# Shaping a nanobody against a KTSC domain protein

The starting design is a nanobody that sits against two helical stretches and the intervening loop of its target, a KTSC domain-containing protein from an unclassified Mesorhizobium. All structures and binding outcomes described here are computational predictions, not measurements.

Target sequence: MPSTAIRNTHYDPSTKILSVWFVPSGARYDYEEVEPETYAAFRAAFSKGQFFNEFVRDRYRFQLVEEGRPRATGF

Starting design: DVQLVESGGGLVQPGGSLRLSCAASGRTSEIKSMGWFRQAPGKEREFIGAIIFAIDKAYYAVSEKGRFTISRDNSKNTLYLQMNSLRPEDTAVYYCAAIALSDSYSDDDLEEYWGQGTLVTVSS

Backbone model:
């Protein structure tokens, strides 16, 4: 598995949704039911991508919320 | 502030093992994570792995493939890197790093601290 490249994140503690924007596409995924403690650990991680792969990617339900950059002439 | 001092580097033969230590001092209660990096001559600094203190779990760069293990002692002021099955390409300066809260006490104010490094040479 190649390393995951993260552009930025946003966390809403009232909804417990962690939003993650990935490079290079800019696609946004919303991860659900993420505890505030998990977000705090993520913020304190040296490699956000490696933390994500180990502790987030396969541990929370998620939704694709914003598609990234189109591949070709798809607009 | 936080000070980090690595030790345990040295010359080791291929196939050998070595354990590095990183002693933290200063405002150690503010440390949220500690990790290991390395830099070989002419290469970029490379993440090896880290521990997040709140969850007390280590995570590693994919490239390490289980040869390296990170741990810390019960005092939580010393981080270790156990390196097994060493190869000449593991020759590098190994750095300890920490992420800690700044003086502001805000969870948004994290700072990185770096040790001076310890040299590991793997050569027959």
């Amino acid at each position: 598995m190649p390393s995951t490249a993260i552009r930025n994140t946003h966390y809403d503690p009232s909804t417990k949704i962690l939003s993650v924007w990935f490079v290079p596409s800019g696609a946004r995924y919303d991860y659900e039911e993420v505890e505030p403690e998990t977000y705090a650990a993520f913020r304190a991680a040296f490699s956000k991508g490696q933390f994500f792969n180990e502790f987030v990617r396969d541990r929370y339900r998620f939704q694709l919320v914003e598609e990234g950059r189109p591949r070709a002439t798809g607009f | 502030d936080v000070q980090l001092v690595e030790s345990g580097g040295g010359l080791v033969q291929p196939g050998g093992s070595l354990r590095l230590s990183c002693a933290a001092s200063g405002r150690t209660s503010e440390i949220k994570s500690m990790g290991w990096f390395r830099q070989a001559p002419g290469k970029e600094r490379e993440f090896i792995g880290a521990i997040i203190f709140a969850i007390d779990k280590a995570y590693y760069a994919v490239s390490e493939k289980g040869r390296f293990t990170i741990s810390r002692d019960n005092s939580k002021n010393t981080l270790y890197l156990q390196m097994n099955s060493l190869r000449p390409e593991d020759t590098a300066v190994y750095y300890c790093a920490a992420i800690a809260l700044s003086d502001s006490y805000s969870d948004d104010d994290l700072e990185e601290y770096w040790g001076q490094g310890t040299l590991v040479t793997v050569s027959s």

Residues are numbered sequentially along each chain, without an antibody numbering scheme. Binder residues F37, F47, A50, A97 and I99 form a hydrophobic pocket around target loop residue F46. In the binder's CDR2 loop, I52, I55, K57 and Y59 cover a patch that includes target A41, F51 and F55. CDR1 residue S33 hydrogen-bonds to the backbone of target A44, while CDR3 residue D108 forms a salt bridge with target R43.

Every replacement is in the binder. Each mutant is built on and compared with the reference, the best design so far.

## A97T + I99L + L110I

Problem: How do these modest CDR3 replacements affect the starting design?

Solution: With A97T + I99L + L110I, computed binding goes down. Binder T97 and L99 still meet target F46, but I110 only grazes target R43. That arginine also loses its bonds to binder D107 and D108, which a new backbone hydrogen bond from binder S104 may not offset.

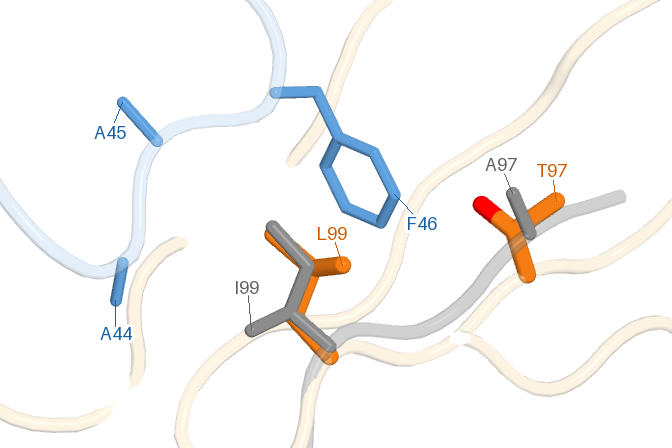
I99L and A97T beside target A44, A45 and F46, with old side chains gray, new ones orange and target residues blue. Throughout, dashed lines are the polar contacts of just the one model drawn; only those that persist from model to model count as bonds in the text.

## G35S + I99L

Problem: What happens when a CDR1 glycine becomes serine alongside I99L?

Solution: G35S + I99L sends computed binding sharply down. In the reference, binder G35 lies at the edge of target F46, and I99 rests against it. The mutant cannot be placed reliably, perhaps because serine crowds the pocket with a polar group.

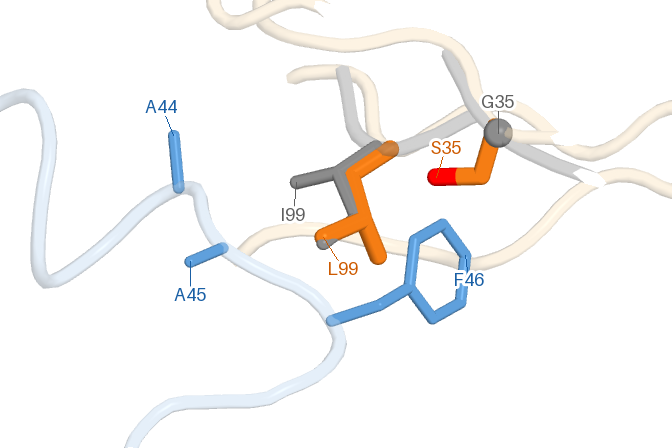
I99L and G35S near target A44, A45 and F46.

## I52V + I99F + L110W

Problem: What comes of a smaller CDR2 side chain and two aromatic rings in CDR3?

Solution: Computed binding falls with I52V + I99F + L110W. Binder V52 keeps isoleucine's partners, F99 trades target A44 for A45, and W110 reaches target R43 and A44. The salt bridge moves from binder D108 to D107. Most contacts survive, so they do not clearly explain the decline.

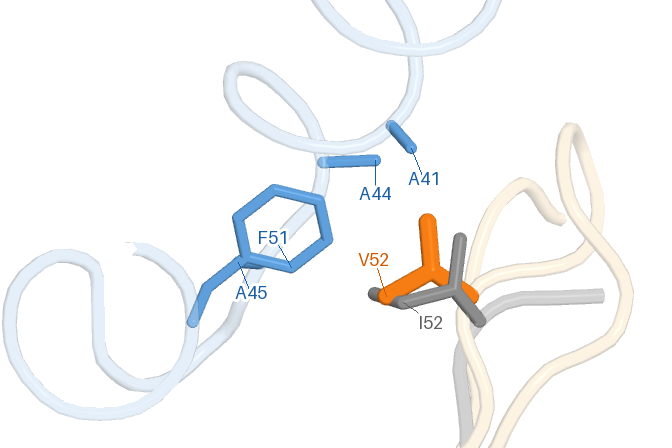
I52V among target A41, A44, A45 and F51.

## K57A + D107P

Problem: What is the effect of removing a charge from both CDR2 and CDR3?

Solution: K57A + D107P makes computed binding go up, and this mutant becomes the reference. Binder A57 touches target F55 as lysine did. Position 107 loses its backbone hydrogen bond to target R43, but binder D108 gains one, and binder K32 settles against target A44. Proline may steady CDR3, though the two replacements are not tested separately.

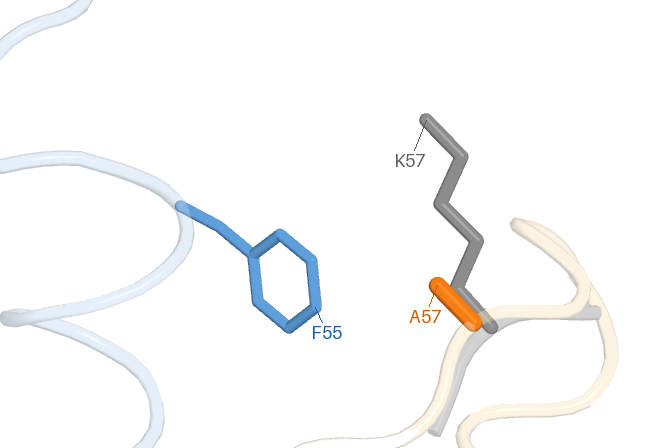
K57A next to target F55.

## A50V + I52D + D108E

Problem: How does the interface respond to valine at 50, aspartate at 52 and a longer acid at 108?

Solution: For A50V + I52D + D108E, computed binding drops steeply. No dependable arrangement of the complex emerges. Binder I52 normally covers target A41, A45 and F51, a nonpolar surface where burying a charge is probably costly. Valine may also crowd target F46.

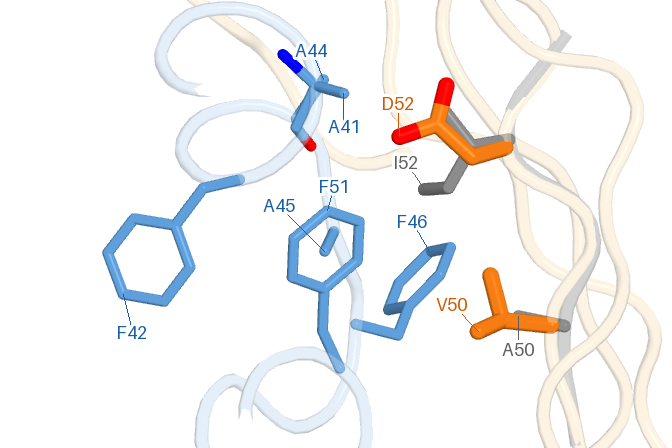
I52D and A50V, overlaid on the reference pose, near target A41, A45, F46 and F51.

## A50I + A58V + D108Q

Problem: What if two CDR2 alanines grow and binder D108 becomes neutral?

Solution: Computed binding goes far down with A50I + A58V + D108Q. The binder's placement becomes uncertain. Its A50 borders target F46, where isoleucine may not fit, while glutamine removes a negative charge near target R43. Either could contribute.

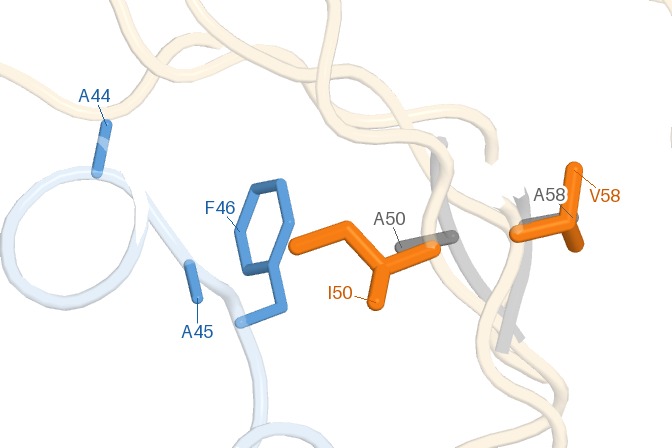
I50 and V58 from A50I and A58V, overlaid on the reference pose, with target A44, A45 and F46.

## S33D + A50G + A58I

Problem: What follows when position 50 shrinks, 58 grows and 33 turns acidic?

Solution: S33D + A50G + A58I lowers computed binding greatly, leaving no trustworthy pose. Binder S33 bonds to the backbone of target A44 in the reference, and a charged aspartate cannot donate a hydrogen bond as serine can. Glycine also removes the methyl group facing target F46. Both are plausible costs.

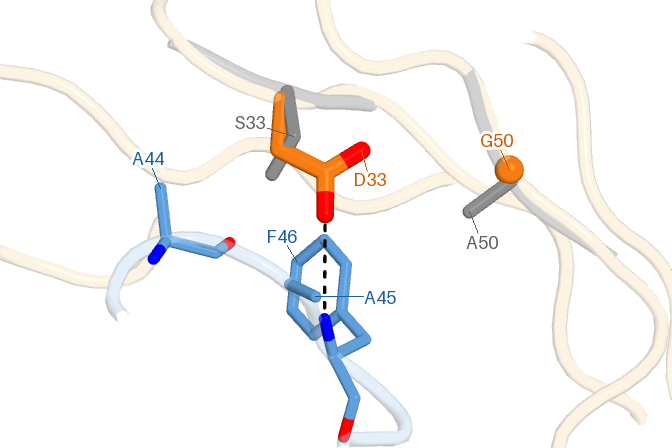
S33D and A50G beside target A44, A45 and F46.

## K32R + S33L + A58M

Problem: How do larger side chains fare at binder positions 32, 33 and 58?

Solution: With K32R + S33L + A58M, computed binding plunges. The complex is too uncertain to show new contacts. Binder K32 and S33 both meet target A44 in the reference, and leucine lacks the hydroxyl for serine's hydrogen bond, making it a reasonable suspect.

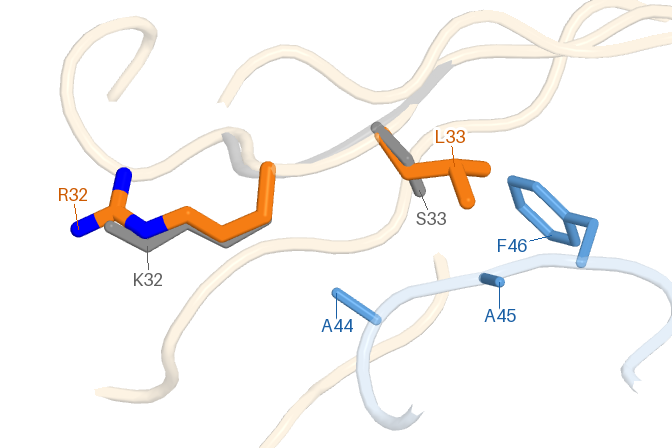
S33L and K32R, overlaid on the reference pose, near target A44, A45 and F46.

## A97Y + I99W + L110I

Problem: What do aromatic residues at 97 and 99 do in combination with L110I?

Solution: A97Y + I99W + L110I brings a large fall in computed binding. The binder finds no convincing position. Its A97 and I99 already touch target F46, so the added rings probably occupy space that the target's own ring needs.

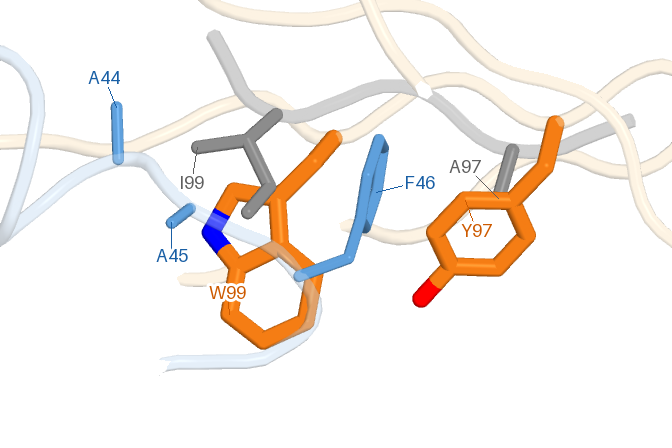
I99W and A97Y with target A44, A45 and F46.

## Y59V + A97M + D108A

Problem: What results from shortening side chains 59 and 108 while lengthening 97?

Solution: Computed binding declines severely for Y59V + A97M + D108A, and the pose is unresolved. In the reference, binder Y59 bonds to the backbone of target F46 and spans target Q50, F51, E54 and F55. Valine is unlikely to cover so much, although methionine in the pocket or alanine near target R43 could also be responsible.

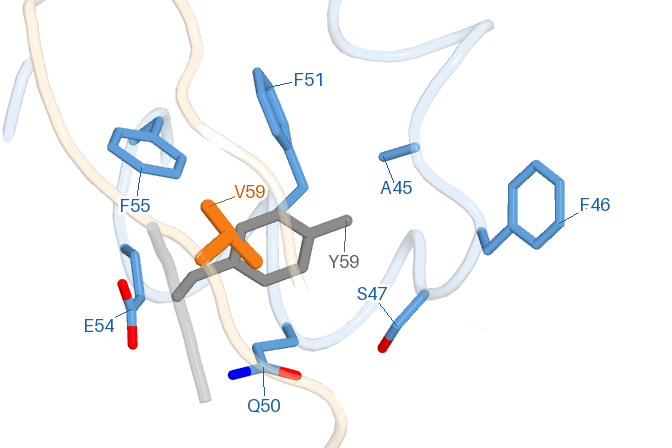
Y59V with target residues including F46, Q50, F51, E54 and F55.

## K32R + I52Y + S102G

Problem: How does a CDR2 tyrosine perform together with arginine in CDR1 and glycine in CDR3?

Solution: K32R + I52Y + S102G sends computed binding sharply up, and all three replacements enter the reference. Binder Y52 keeps target A45 and F51 and exchanges target A41 for A44 and F55. Binder A54 and I55 now reach target E37. Meanwhile, binder Y59 loses its hydrogen bond and its contact with target F51, and D108 loses its backbone bond.

The broad ring plausibly suits this patch of alanines and phenylalanines. It is the likeliest contributor, since binder R32 only brushes target A44 and position 102 makes no lasting contact.

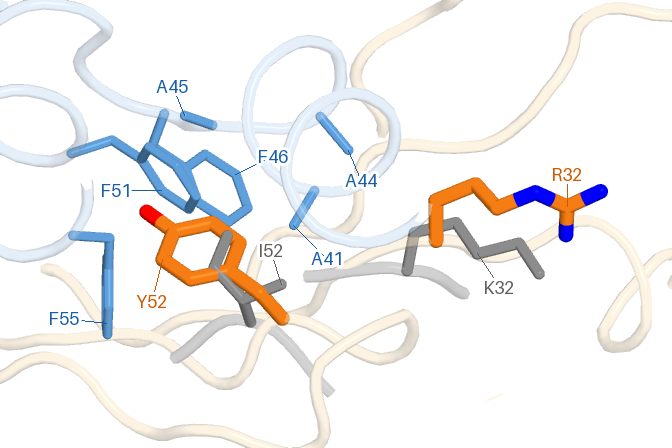
I52Y and K32R with target residues including A44, A45, F51 and F55.

## Y52R + Y59M

Problem: What happens when flexible chains take the place of two CDR2 tyrosines?

Solution: Under Y52R + Y59M, computed binding goes far down, with no reliable placement. Together the tyrosines cover target F51, F55 and their neighbours. The mutant probably loses this aromatic packing while bringing a charge to a nonpolar patch.

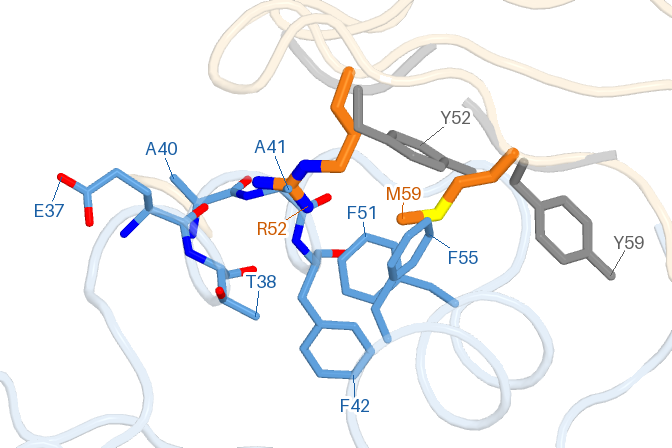
Y52R and Y59M, overlaid on the reference pose, near target E37, A41, F51 and F55.

## A54G + A98R + P107S

Problem: How does the reference respond to glycine at 54, arginine at 98 and serine at 107?

Solution: Computed binding drops heavily with A54G + A98R + P107S. Binder A54 lies against target E37, A40 and A41, whereas glycine merely skims E37. Binder R98 hardly meets the target, and S107 keeps the backbone bond to target R43 that proline makes in this reference. The binder's D108 salt bridge disappears, as does Y52's contact with target A44, so several losses may add up.

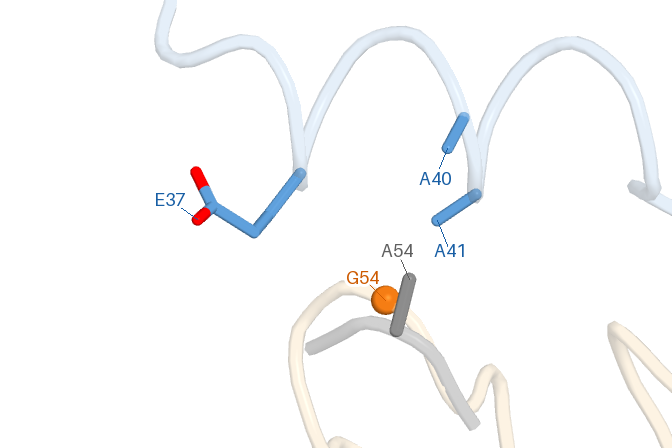
A54G facing target E37, A40 and A41.

## R32K + A58T

Problem: What changes when lysine returns at 32 and threonine enters at 58?

Solution: R32K + A58T leaves computed binding about level, and the reference stays. Before and after, these positions only graze target A44 and F55, respectively. Binder D108 regains a backbone bond to target R43 without evident benefit. Arginine at 32 thus appears unnecessary for the earlier gain.

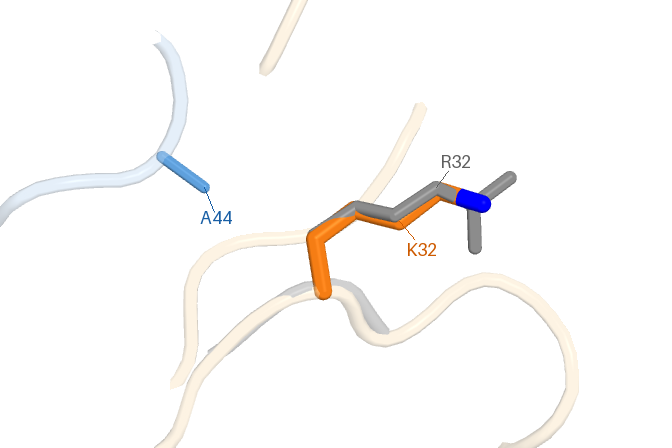
R32K beside target A44.

## A57D + I99L

Problem: What does an acid at 57 do when paired with leucine at 99?

Solution: With A57D + I99L, computed binding falls a long way. Binder D57 largely loses alanine's contact with target F55, as might be expected of a carboxylate beside a nonpolar ring. Binder L99 keeps target A44 and F46, while L110 shifts from target R43 to A44. Leucine may share the blame, since every mutant carrying it fares worse.

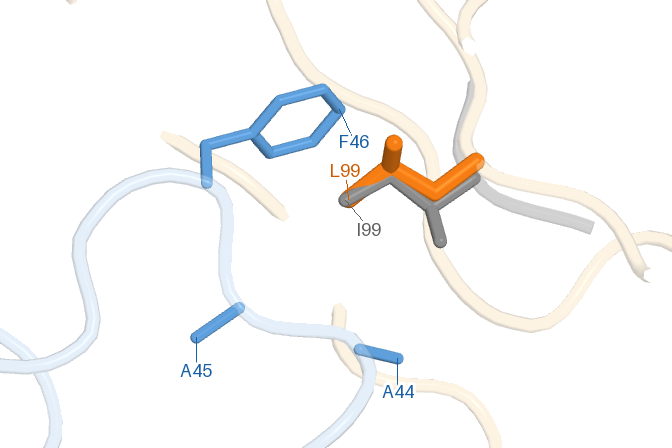
I99L against target A44, A45 and F46.

## Y52F + A54K + I55W

Problem: What if CDR2 loses a hydroxyl at 52 and gains bulk at 54 and 55?

Solution: Y52F + A54K + I55W drives computed binding steeply down, and no clear pose remains. Binder A54 and I55 sit against the target helix bearing E37 and A41, where lysine and tryptophan may be too large. The tyrosine hydroxyl's role cannot be separated from these effects.

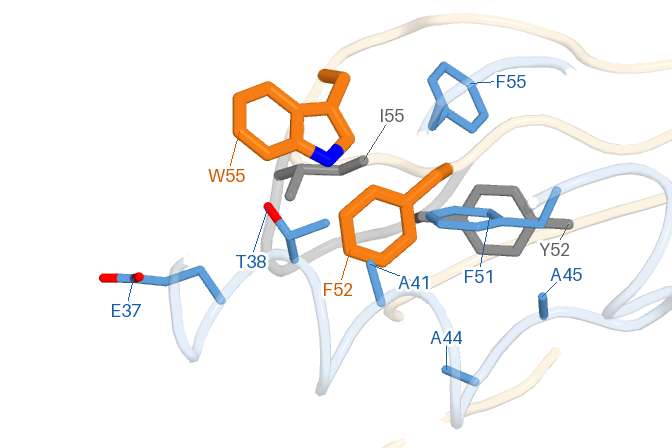
Y52F and I55W with target residues including E37, A41, F51 and F55.

## R32Q + A57K + S106D

Problem: How does redistributing charge across the three CDR loops turn out?

Solution: Computed binding holds roughly steady with R32Q + A57K + S106D, so none is carried forward. Binder Q32 rests on target A44, K57 retains contact with target F55, and position 106 still has no stable partner. Lysine's long hydrocarbon stem can presumably stand in for alanine's methyl group.

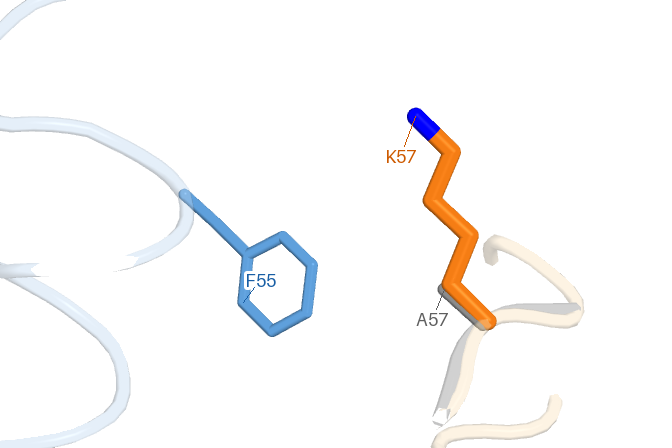
A57K alongside target F55.

## I55S + A97L

Problem: What comes of a small polar residue at 55 and a larger nonpolar one at 97?

Solution: For I55S + A97L, computed binding goes down markedly, a large loss that leaves the pose in doubt. Serine probably cannot reproduce isoleucine's coverage of target E37, A41, F51 and F55. Leucine may also obstruct target F46, consistent with the decline in every mutant that enlarges position 97.

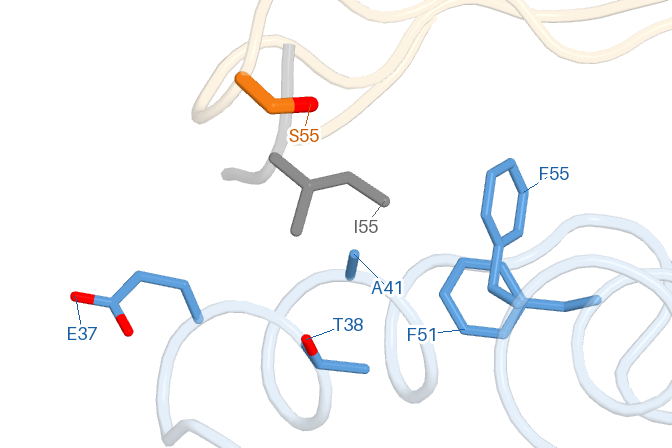
I55S, overlaid on the reference pose, near target E37, A41, F51 and F55.

## What this target wants from a binder

The best design carries K32R + I52Y + K57A + S102G + D107P. Its computed binding is far above that of the starting design, and its interface is predicted with confidence.

Final design: DVQLVESGGGLVQPGGSLRLSCAASGRTSEIRSMGWFRQAPGKEREFIGAIYFAIDAAYYAVSEKGRFTISRDNSKNTLYLQMNSLRPEDTAVYYCAAIALGDSYSPDDLEEYWGQGTLVTVSS

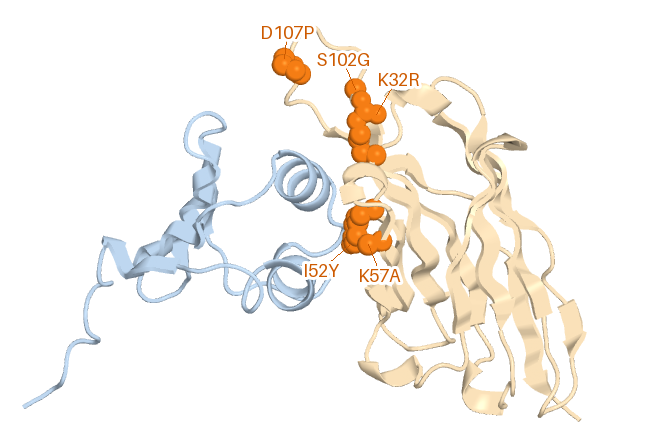
The final complex, with the target pale blue, the binder pale orange and side chains that differ from the start as orange spheres.

The predictions favor a hydrophobic pocket for target F46, built from binder F37, F47 and I99, with small alanines at 50 and 97. Across the target helices, they favor tyrosines at binder 52 and 59, supported by nonpolar A54 and I55. Polar contacts complete the interface: binder S33 bonds to the backbone of target A44, while target R43 meets the binder's P107 backbone, acidic D108 and nonpolar L110.

Binder position 32 appears tolerant, and 57 accepts alanine or lysine. The predictions disfavor extra bulk in the pocket, charge at 52, an acid at 57, and giving up S33 or Y59. Because every mutant combines replacements, these preferences for individual positions remain inferences.